# Mutating a nanobody against a Ruminococcus DUF960 protein

A tyrosine ends the chain of our target, a DUF960 domain-containing protein from Ruminococcus. It follows two glutamates, placing an aromatic ring beside negative charge, close to hydrophobic residues on the strands.

Target sequence: MGYRFDGNKYITSGIEAEIPLAIQIMMFESLALMERKAGELDRLQVFRLTTTEKDGTFLLNIRHEQEIPEASMDFFMPVDAAINTKVYIIDDVDHVTMLLAEEY

Starting nanobody (VHH), 119 residues: EVQLVESGGGLVQPGGSLRLSCAASGFPIRLYFMSWVRQAPGKGLEWIGRIKVMGRTDYNPSLQSLVTISRDNSKNTLYLQMNSLRAEDTATYYCARGGGRDPFAMDYWGQGTTVTVSS

Predicted complex (target, then binder):
Amino acid sequence: MGYRFDGNKYITSGIEAEIPLAIQIMMFESLALMERKAGELDRLQVFRLTTTEKDGTFLLNIRHEQEIPEASMDFFMPVDAAINTKVYIIDDVDHVTMLLAEEY
Amino acid sequence: EVQLVESGGGLVQPGGSLRLSCAASGFPIRLYFMSWVRQAPGKGLEWIGRIKVMGRTDYNPSLQSLVTISRDNSKNTLYLQMNSLRAEDTATYYCARGGGRDPFAMDYWGQGTTVTVSS
């Protein structure tokens, strides 16, 4: 059985500053969907956030992926401003941490 | 309330070594960049380096061979090991929360601890 991600949830200062709360919640909730899709969770969960502009609005793509077992899924939502970054969620046993990839 | 308290400074001979500590309270250091910065008398701030959230470190290239930054997340304490000290390393040493090479990216600073390298 893979990583459980059942410790207390924490975010870094970078996440707090740059990622809207609704998107933070969606990324944490995506862990359950990934576990169902892939069968088990890798310690490192990767979220690629990219924004495109269409018809005067910003559309955010969140690509959630893990390496072992390999799996990915995409979510789309409208946003008020462009977000282009990479986010990790990591299981450190006693706690689960969301951080920007640049904070690693 | 966020507090950073440096300790371990003092008088040391040229060629000596010293380890500085920075005790943090009011926040978990593991969730932040933590930096060391120094200021020699009459000079500007010089960034020494930082430790990132997962423990990787970045250093000022001019100091990289002389310093090692580490931390103990369970004690909420940041460390700076300095080796082969020279008179030019005489400075007040600060720990700071945040940042990288840009001192303006740091929101909380300690009071500093003074290191004097003198024979």
């Amino acid at each position: 059985m893979g990583y459980r991600f059942d410790g207390n949830k924490y975010i870094t200062s970078g996440i707090e500053a740059e990622i809207p709360l609704a998107i933070q919640i969606m990324m944490f909730e995506s862990l359950a969907l990934m576990e169902r899709k892939a069968g088990e969770l890798d310690r490192l969960q990767v979220f690629r956030l990219t924004t495109t502009e269409k018809d005067g609005t910003f559309l955010l793509n969140i690509r959630h992926e893990q390496e072992i077992p390999e799996a990915s899924m995409d979510f789309f939502m409208p946003v008020d401003a462009a977000i282009n970054t990479k986010v990790y969620i990591i299981d450190d046993v006693d706690h689960v941490t969301m951080l920007l990839a640049e904070e690693y | 309330e966020v507090q950073l308290v440096e300790s371990g400074g003092g008088l040391v001979q040229p060629g000596g070594s010293l380890r500085l500590s920075c005790a943090a309270s009011g926040f978990p250091i593991r969730l932040y960049f933590m930096s060391w910065v120094r200021q020699a008398p009459g000079k500007g701030l010089e960034w020494i380096g930082r430790i990132k959230v997962m423990g990787r470190t970045d250093y000022n290239p001019s100091l990289q061979s002389l310093v090692t930054i580490s931390r103990d997340n369970s004690k909420n304490t940041l460390y700076l090991q300095m080796n082969s000290l020279r008179a030019e390393d005489t400075a007040t040493y600060y720990c700071a929360r945040g940042g990288g090479r840009d001192p303006f990216a740091m929101d909380y600073w300690g009071q500093g601890t003074t290191v004097t390298v003198s024979s």

All structures and effects on binding here are computed, and none has been tested experimentally. Numbering is sequential along each chain rather than by an antibody scheme.

Initially, the binder's CDR1 loop meets target Y10, T12, S13, H95, T97 and E103, while CDR2 covers target T12, I90, L99, E103 and Y104. Each mutant is made from, and compared with, the parent sequence, meaning the best design so far.

## L31S/V53R

In CDR1, L31 rests on target Y10 and T12. In CDR2, V53 contacts target T12, L99 and E103, with a backbone hydrogen bond to E103. The predicted effect is strongly negative, and no reliable pose emerges. Serine may lose hydrophobic contact and arginine may crowd the site, but their effects cannot be separated.

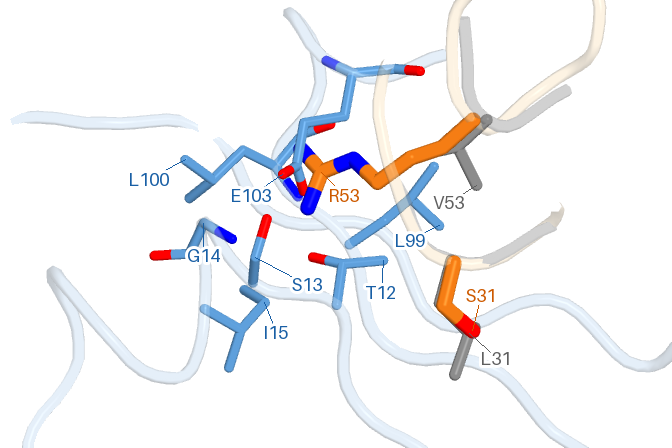
L31S/V53R overlaid on the parent pose near target T12, L99 and E103, with old side chains gray, new ones orange and target residues blue. The close-ups each come from a single predicted structure, whose polar contacts are dashed; the text goes by what most predictions agree on, which may be fewer bonds.

## L31Y

The leucine against target Y10 and T12 now changes alone. Predicted affinity falls sharply, and the binder's placement becomes uncertain. A tyrosine ring is probably too large for this space.

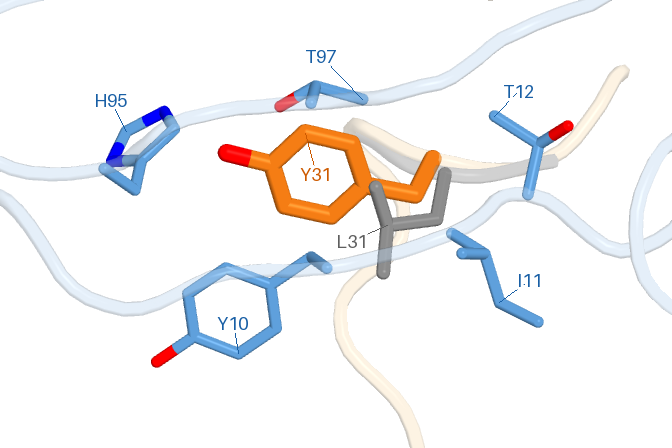
L31Y overlaid on the parent pose near target Y10 and T12.

## R30N/K52N

R30 in CDR1 lies against target Y10 and H95 and hydrogen-bonds to H95 and T97, while K52 in CDR2 grazes target E102, E103 and Y104. This mutant scores far below the parent sequence and has no dependable pose. Asparagine may lack arginine's reach, and both mutations remove positive charge near an acidic site.

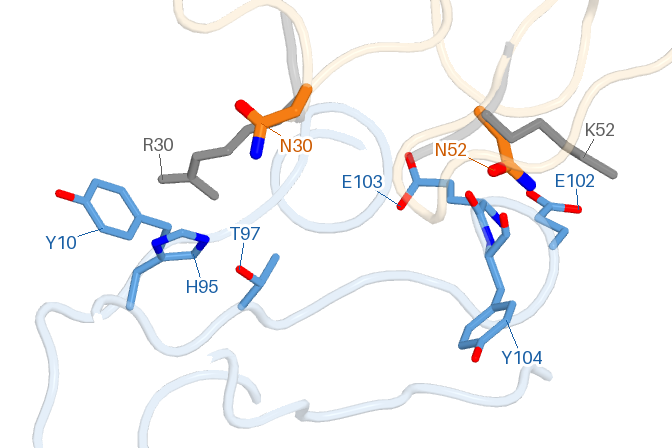
R30N/K52N overlaid on the parent pose near target H95, T97 and E103.

## F33M/R56K

F33 in CDR1 contacts target E103, and R56 in CDR2 leans on target Y104. Predicted affinity is about unchanged. Both replacements keep these contacts, and binder K52 now also rests on target Y104. The new side chains seem similar enough to substitute, but neither is carried forward.

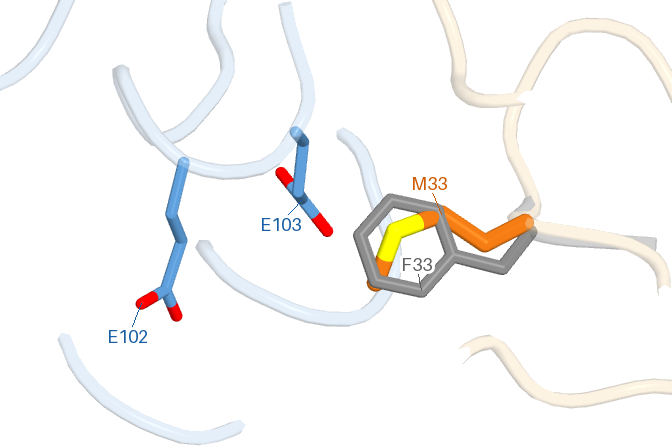
F33M beside target E102 and E103.

## G55I

G55 in CDR2 only brushes target Y104. With isoleucine, the modelled interaction gets weaker and the pose is unresolved. The loop may need glycine's backbone freedom, which a branched residue restricts.

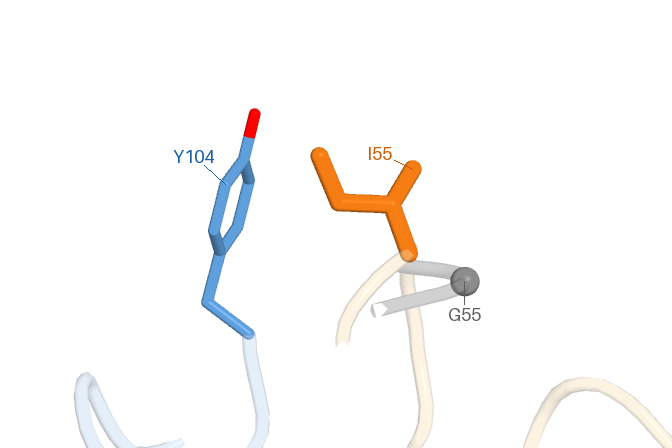
G55I beside target Y104.

## R56L

Leucine replaces the CDR2 arginine lying against target Y104. The mutation is expected to reduce affinity, and it yields no trustworthy pose. Since lysine is tolerated, a long, positive side chain probably suits this aromatic residue and the acidic groups around it.

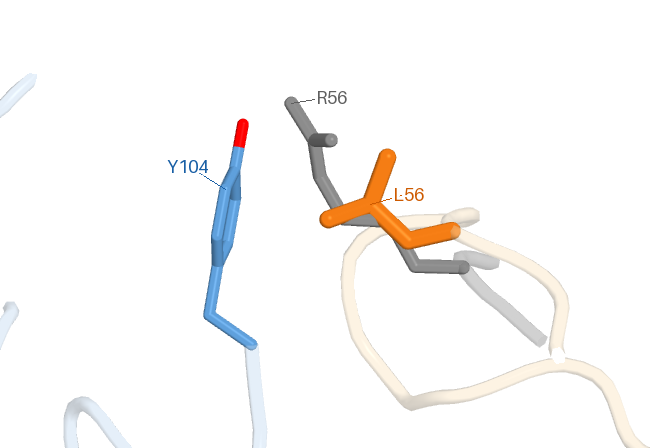
R56L beside target Y104.

## R30Q/Y32R

Within CDR1, R30 hydrogen-bonds to target H95 and T97, and Y32 sits against target S13. The modelled interaction gets much weaker, with no clear docking position. Both mutants lacking R30 fare badly, which suggests that it matters, although neither changes it alone.

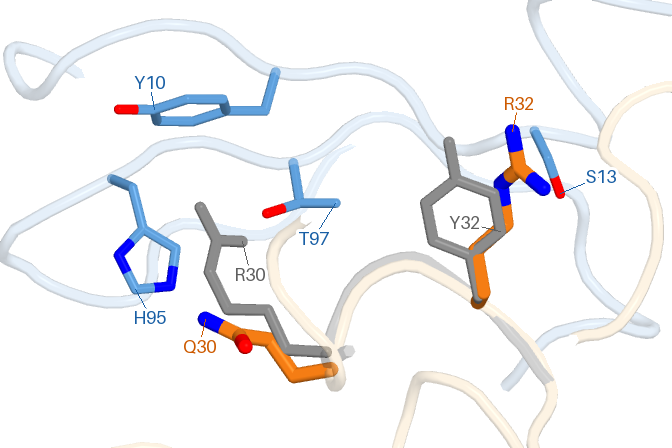
R30Q/Y32R overlaid on the parent pose near target S13, H95 and T97.

## Y32S/G99L

Binder Y32 touches target S13, whereas G99 in CDR3 has no consistent partner. Predicted affinity rises, and both mutations enter the parent sequence. S32 hydrogen-bonds to target S13, the new leucine skims target A17, and binder F33 gains contact with target E102. Either mutation could be improving the fit against the helix bearing S13 and A17.

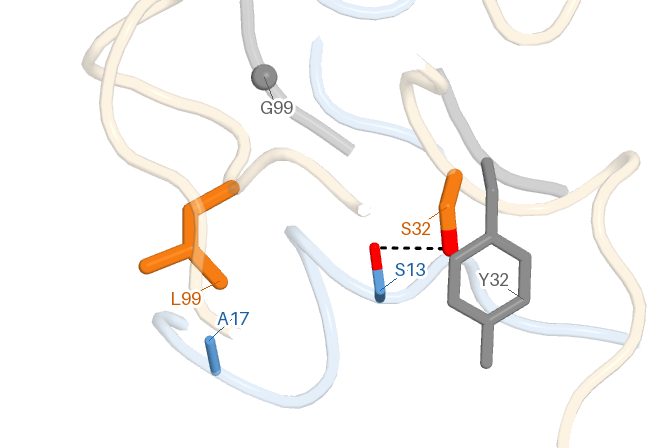
Y32S/G99L beside target S13 and A17.

## R101Y

In the current parent sequence, R101 of CDR3 forms a salt bridge with target E18 and a hydrogen bond to the backbone of target N84. Tyrosine is expected to reduce affinity greatly. No convincing pose remains, plausibly because a rigid, neutral ring cannot replace a flexible cation.

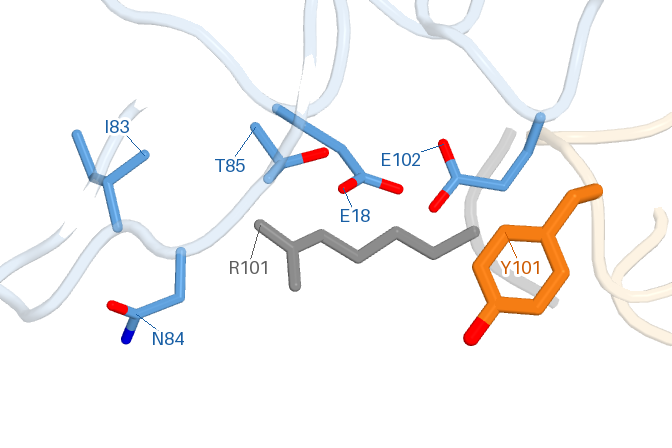
R101Y overlaid on the parent pose near target E18 and N84.

## R101K

The same arginine, paired with target E18 and N84, becomes lysine. The predicted effect is neutral, so arginine stays. Lysine loses the salt bridge but keeps the hydrogen bond to target N84 and contacts target T85. A long, positive hydrogen-bond donor may therefore matter more than that particular bridge.

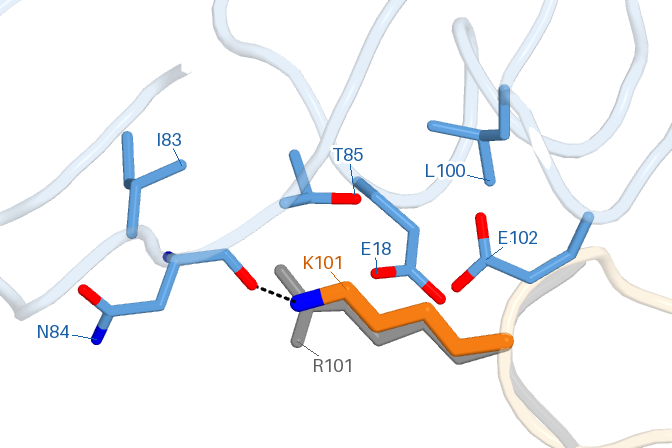
R101K beside target E18, N84 and T85.

## G100L

G100 in CDR3 lightly touches target G14, E18, L100 and E103. The mutant scores below the parent sequence. Its leucine settles against target L100, but binder F33 loses contact with target E102. Added bulk may gain a local contact while displacing its neighbours.

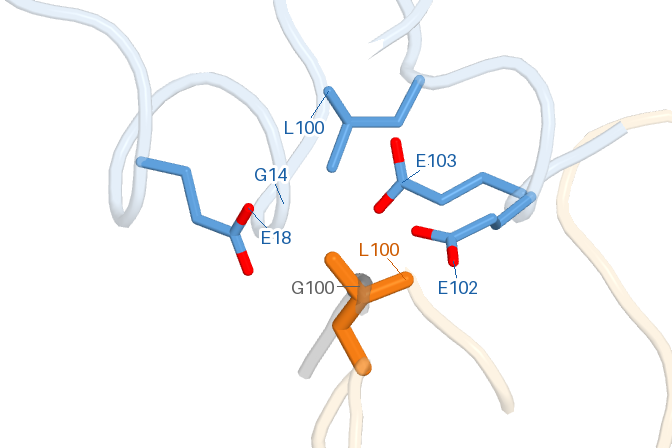
G100L beside target L100, E102 and E103.

## M54A/G98E

M54 in CDR2 nestles among target I90, L99 and Y104, and G98 in CDR3 just reaches target S13. Predicted affinity falls steeply, leaving the pose in doubt. Alanine probably leaves the hydrophobic patch uncovered, though a glutamate near an acidic surface could also be responsible.

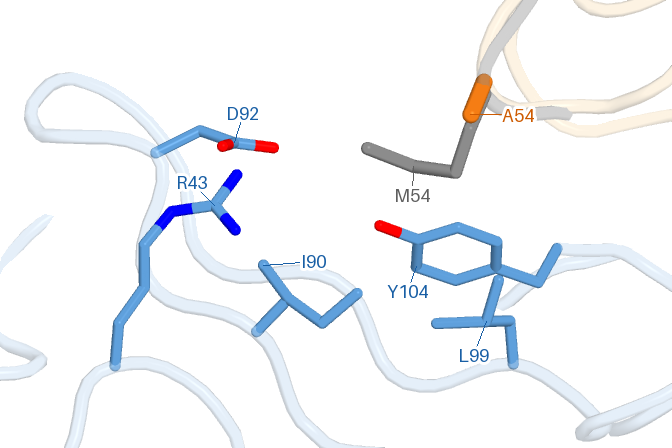
M54A overlaid on the parent pose near target I90, L99 and Y104.

## S32L

Binder S32 hydrogen-bonds to target S13. Leucine has a strongly negative predicted effect and gives no reliable pose. Size alone is an unlikely cause, since the larger tyrosine fits in the starting design. Leucine's branched shape or lack of a polar group is more plausible.

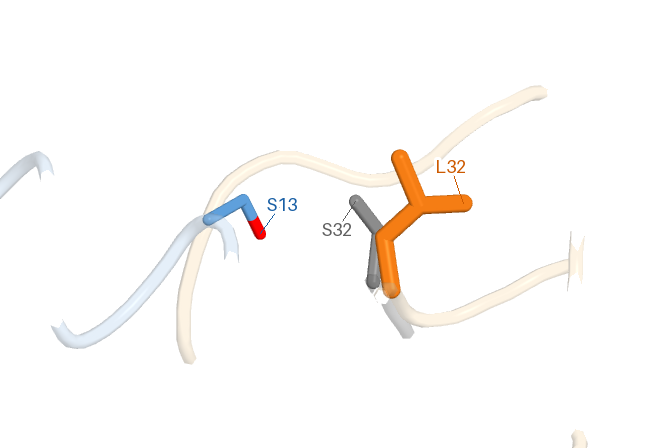
S32L beside target S13.

## V53I/G100D

Binder V53 fits against target T12, L99 and E103, while binder G100 lies near target E18 and E103. The pair scores far below the parent sequence and cannot be placed with confidence. Aspartate may repel the glutamates, isoleucine may overfill valine's space, or both.

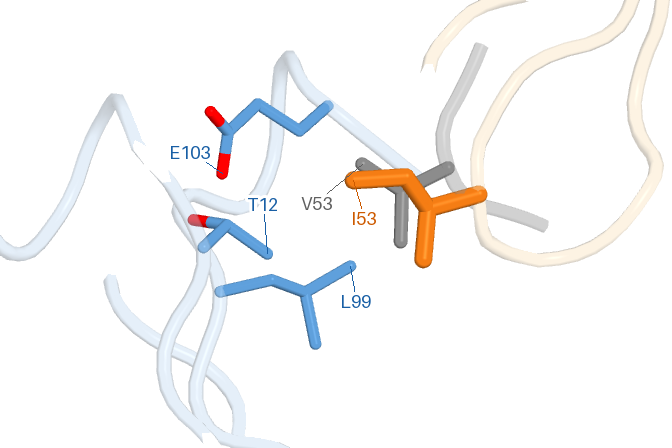
V53I beside target T12, L99 and E103.

## P28I

P28 in CDR1 makes no lasting target contact. The modelled interaction gets stronger with isoleucine, which joins the parent sequence. I28 lies against target Y10, probably extending the hydrophobic cover that binder L31 gives this ring.

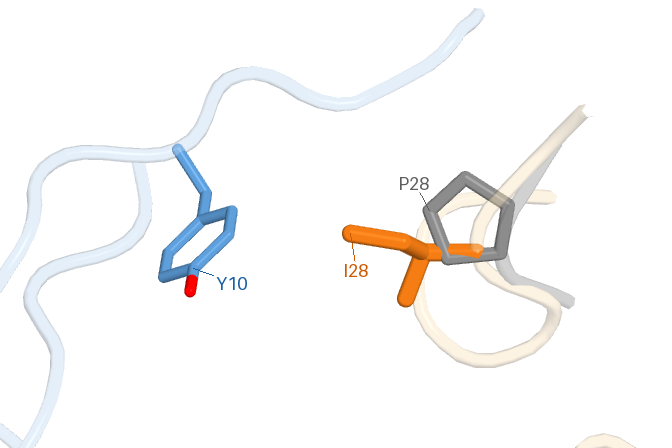
P28I beside target Y10.

## F33L/L99K

Binder F33 contacts target E103, and binder L99 grazes target A17. The predicted effect is positive, and both mutations are kept. The new residues touch the same partners, so contacts do not explain the gain. Lysine may add longer-range attraction to the acidic site.

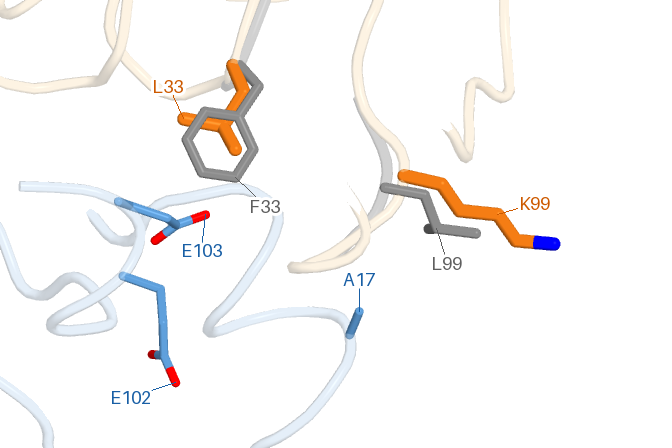
F33L/L99K beside target A17, E102 and E103.

## L33F

Binder L33, against target E103, reverts to phenylalanine. The mutant scores about level with the parent sequence, which retains leucine. Phenylalanine keeps the contact, and binder R101 gains a hydrogen bond to target T85. Because the reversal matters so little, L99K probably accounts for the preceding gain.

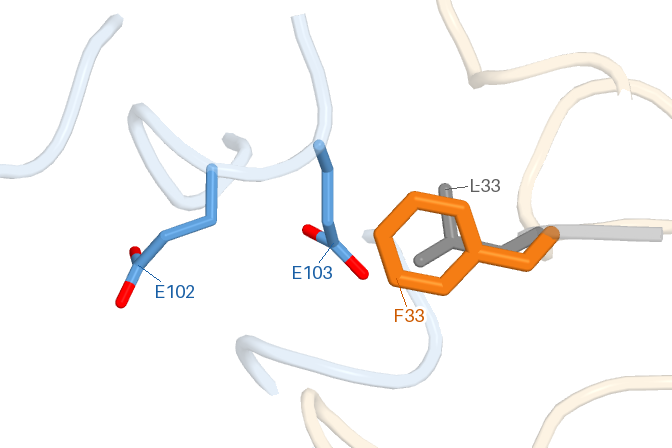
L33F beside target E102 and E103.

## P103R

P103 in CDR3 has no stable contact with the target. Predicted affinity holds steady, and proline stays. The arginine finds no partner either, although binder R101 gains a hydrogen bond to target T85. Extra positive charge apparently does little away from the interface.

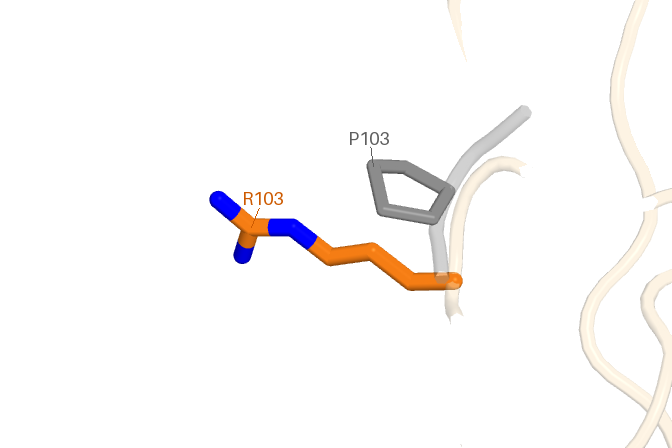
P103R, with no target residue close enough to be drawn.

## S32H

Histidine replaces the CDR1 serine that hydrogen-bonds to target S13. This mutation is expected to enhance affinity and is kept. H32 rests against target S13 in place of that bond, and binder M54 gains a backbone hydrogen bond with target Y104. A compact, polar ring may seat the loops better than serine does, while avoiding leucine's nonpolar branching.

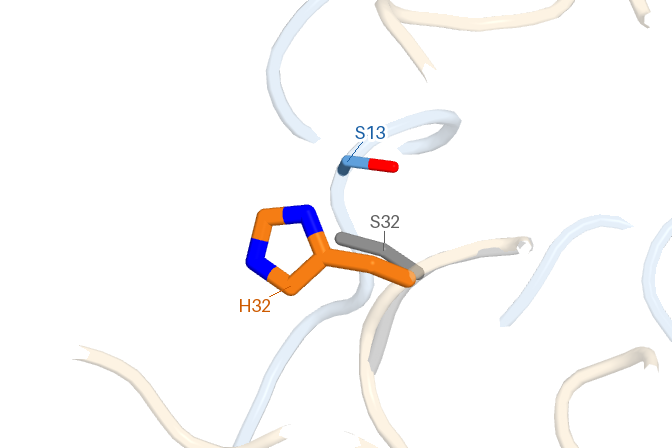
S32H beside target S13.

## P28I/Y32H/F33L/G99K

The best design overall: EVQLVESGGGLVQPGGSLRLSCAASGFIIRLHLMSWVRQAPGKGLEWIGRIKVMGRTDYNPSLQSLVTISRDNSKNTLYLQMNSLRAEDTATYYCARGKGRDPFAMDYWGQGTTVTVSS

With these four mutations, it scores far above the starting design, and its predicted interface is moderately confident.

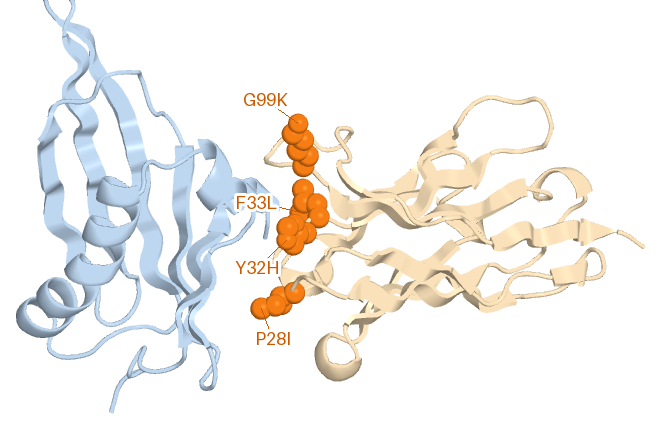
The final complex, with the target pale blue, the binder pale orange and side chains that differ from the start as orange spheres.

## What this target wants from a binder

In CDR1, the predictions favor aliphatic I28 and L31 around target Y10, R30 reaching target H95 and T97, and H32 against target S13. Binder position 33 accepts leucine, phenylalanine or methionine.

In CDR2, they favor keeping V53 and M54, which cover target L99 and form backbone hydrogen bonds with target E103 and Y104. Like R30, however, these are only mutated alongside other residues. Long, positive side chains are preferred at binder position 56, beside target Y104, and at 101, where the final arginine forms salt bridges with target E18 and E102. Lysine also appears helpful at binder position 99.

The predictions disfavor bulky replacements for binder G55 and G100, tyrosine at 31 or 101, and leucine at 32 or 56. Acidic residues at binder positions 98 and 100 also look risky, though that evidence comes only from double mutants.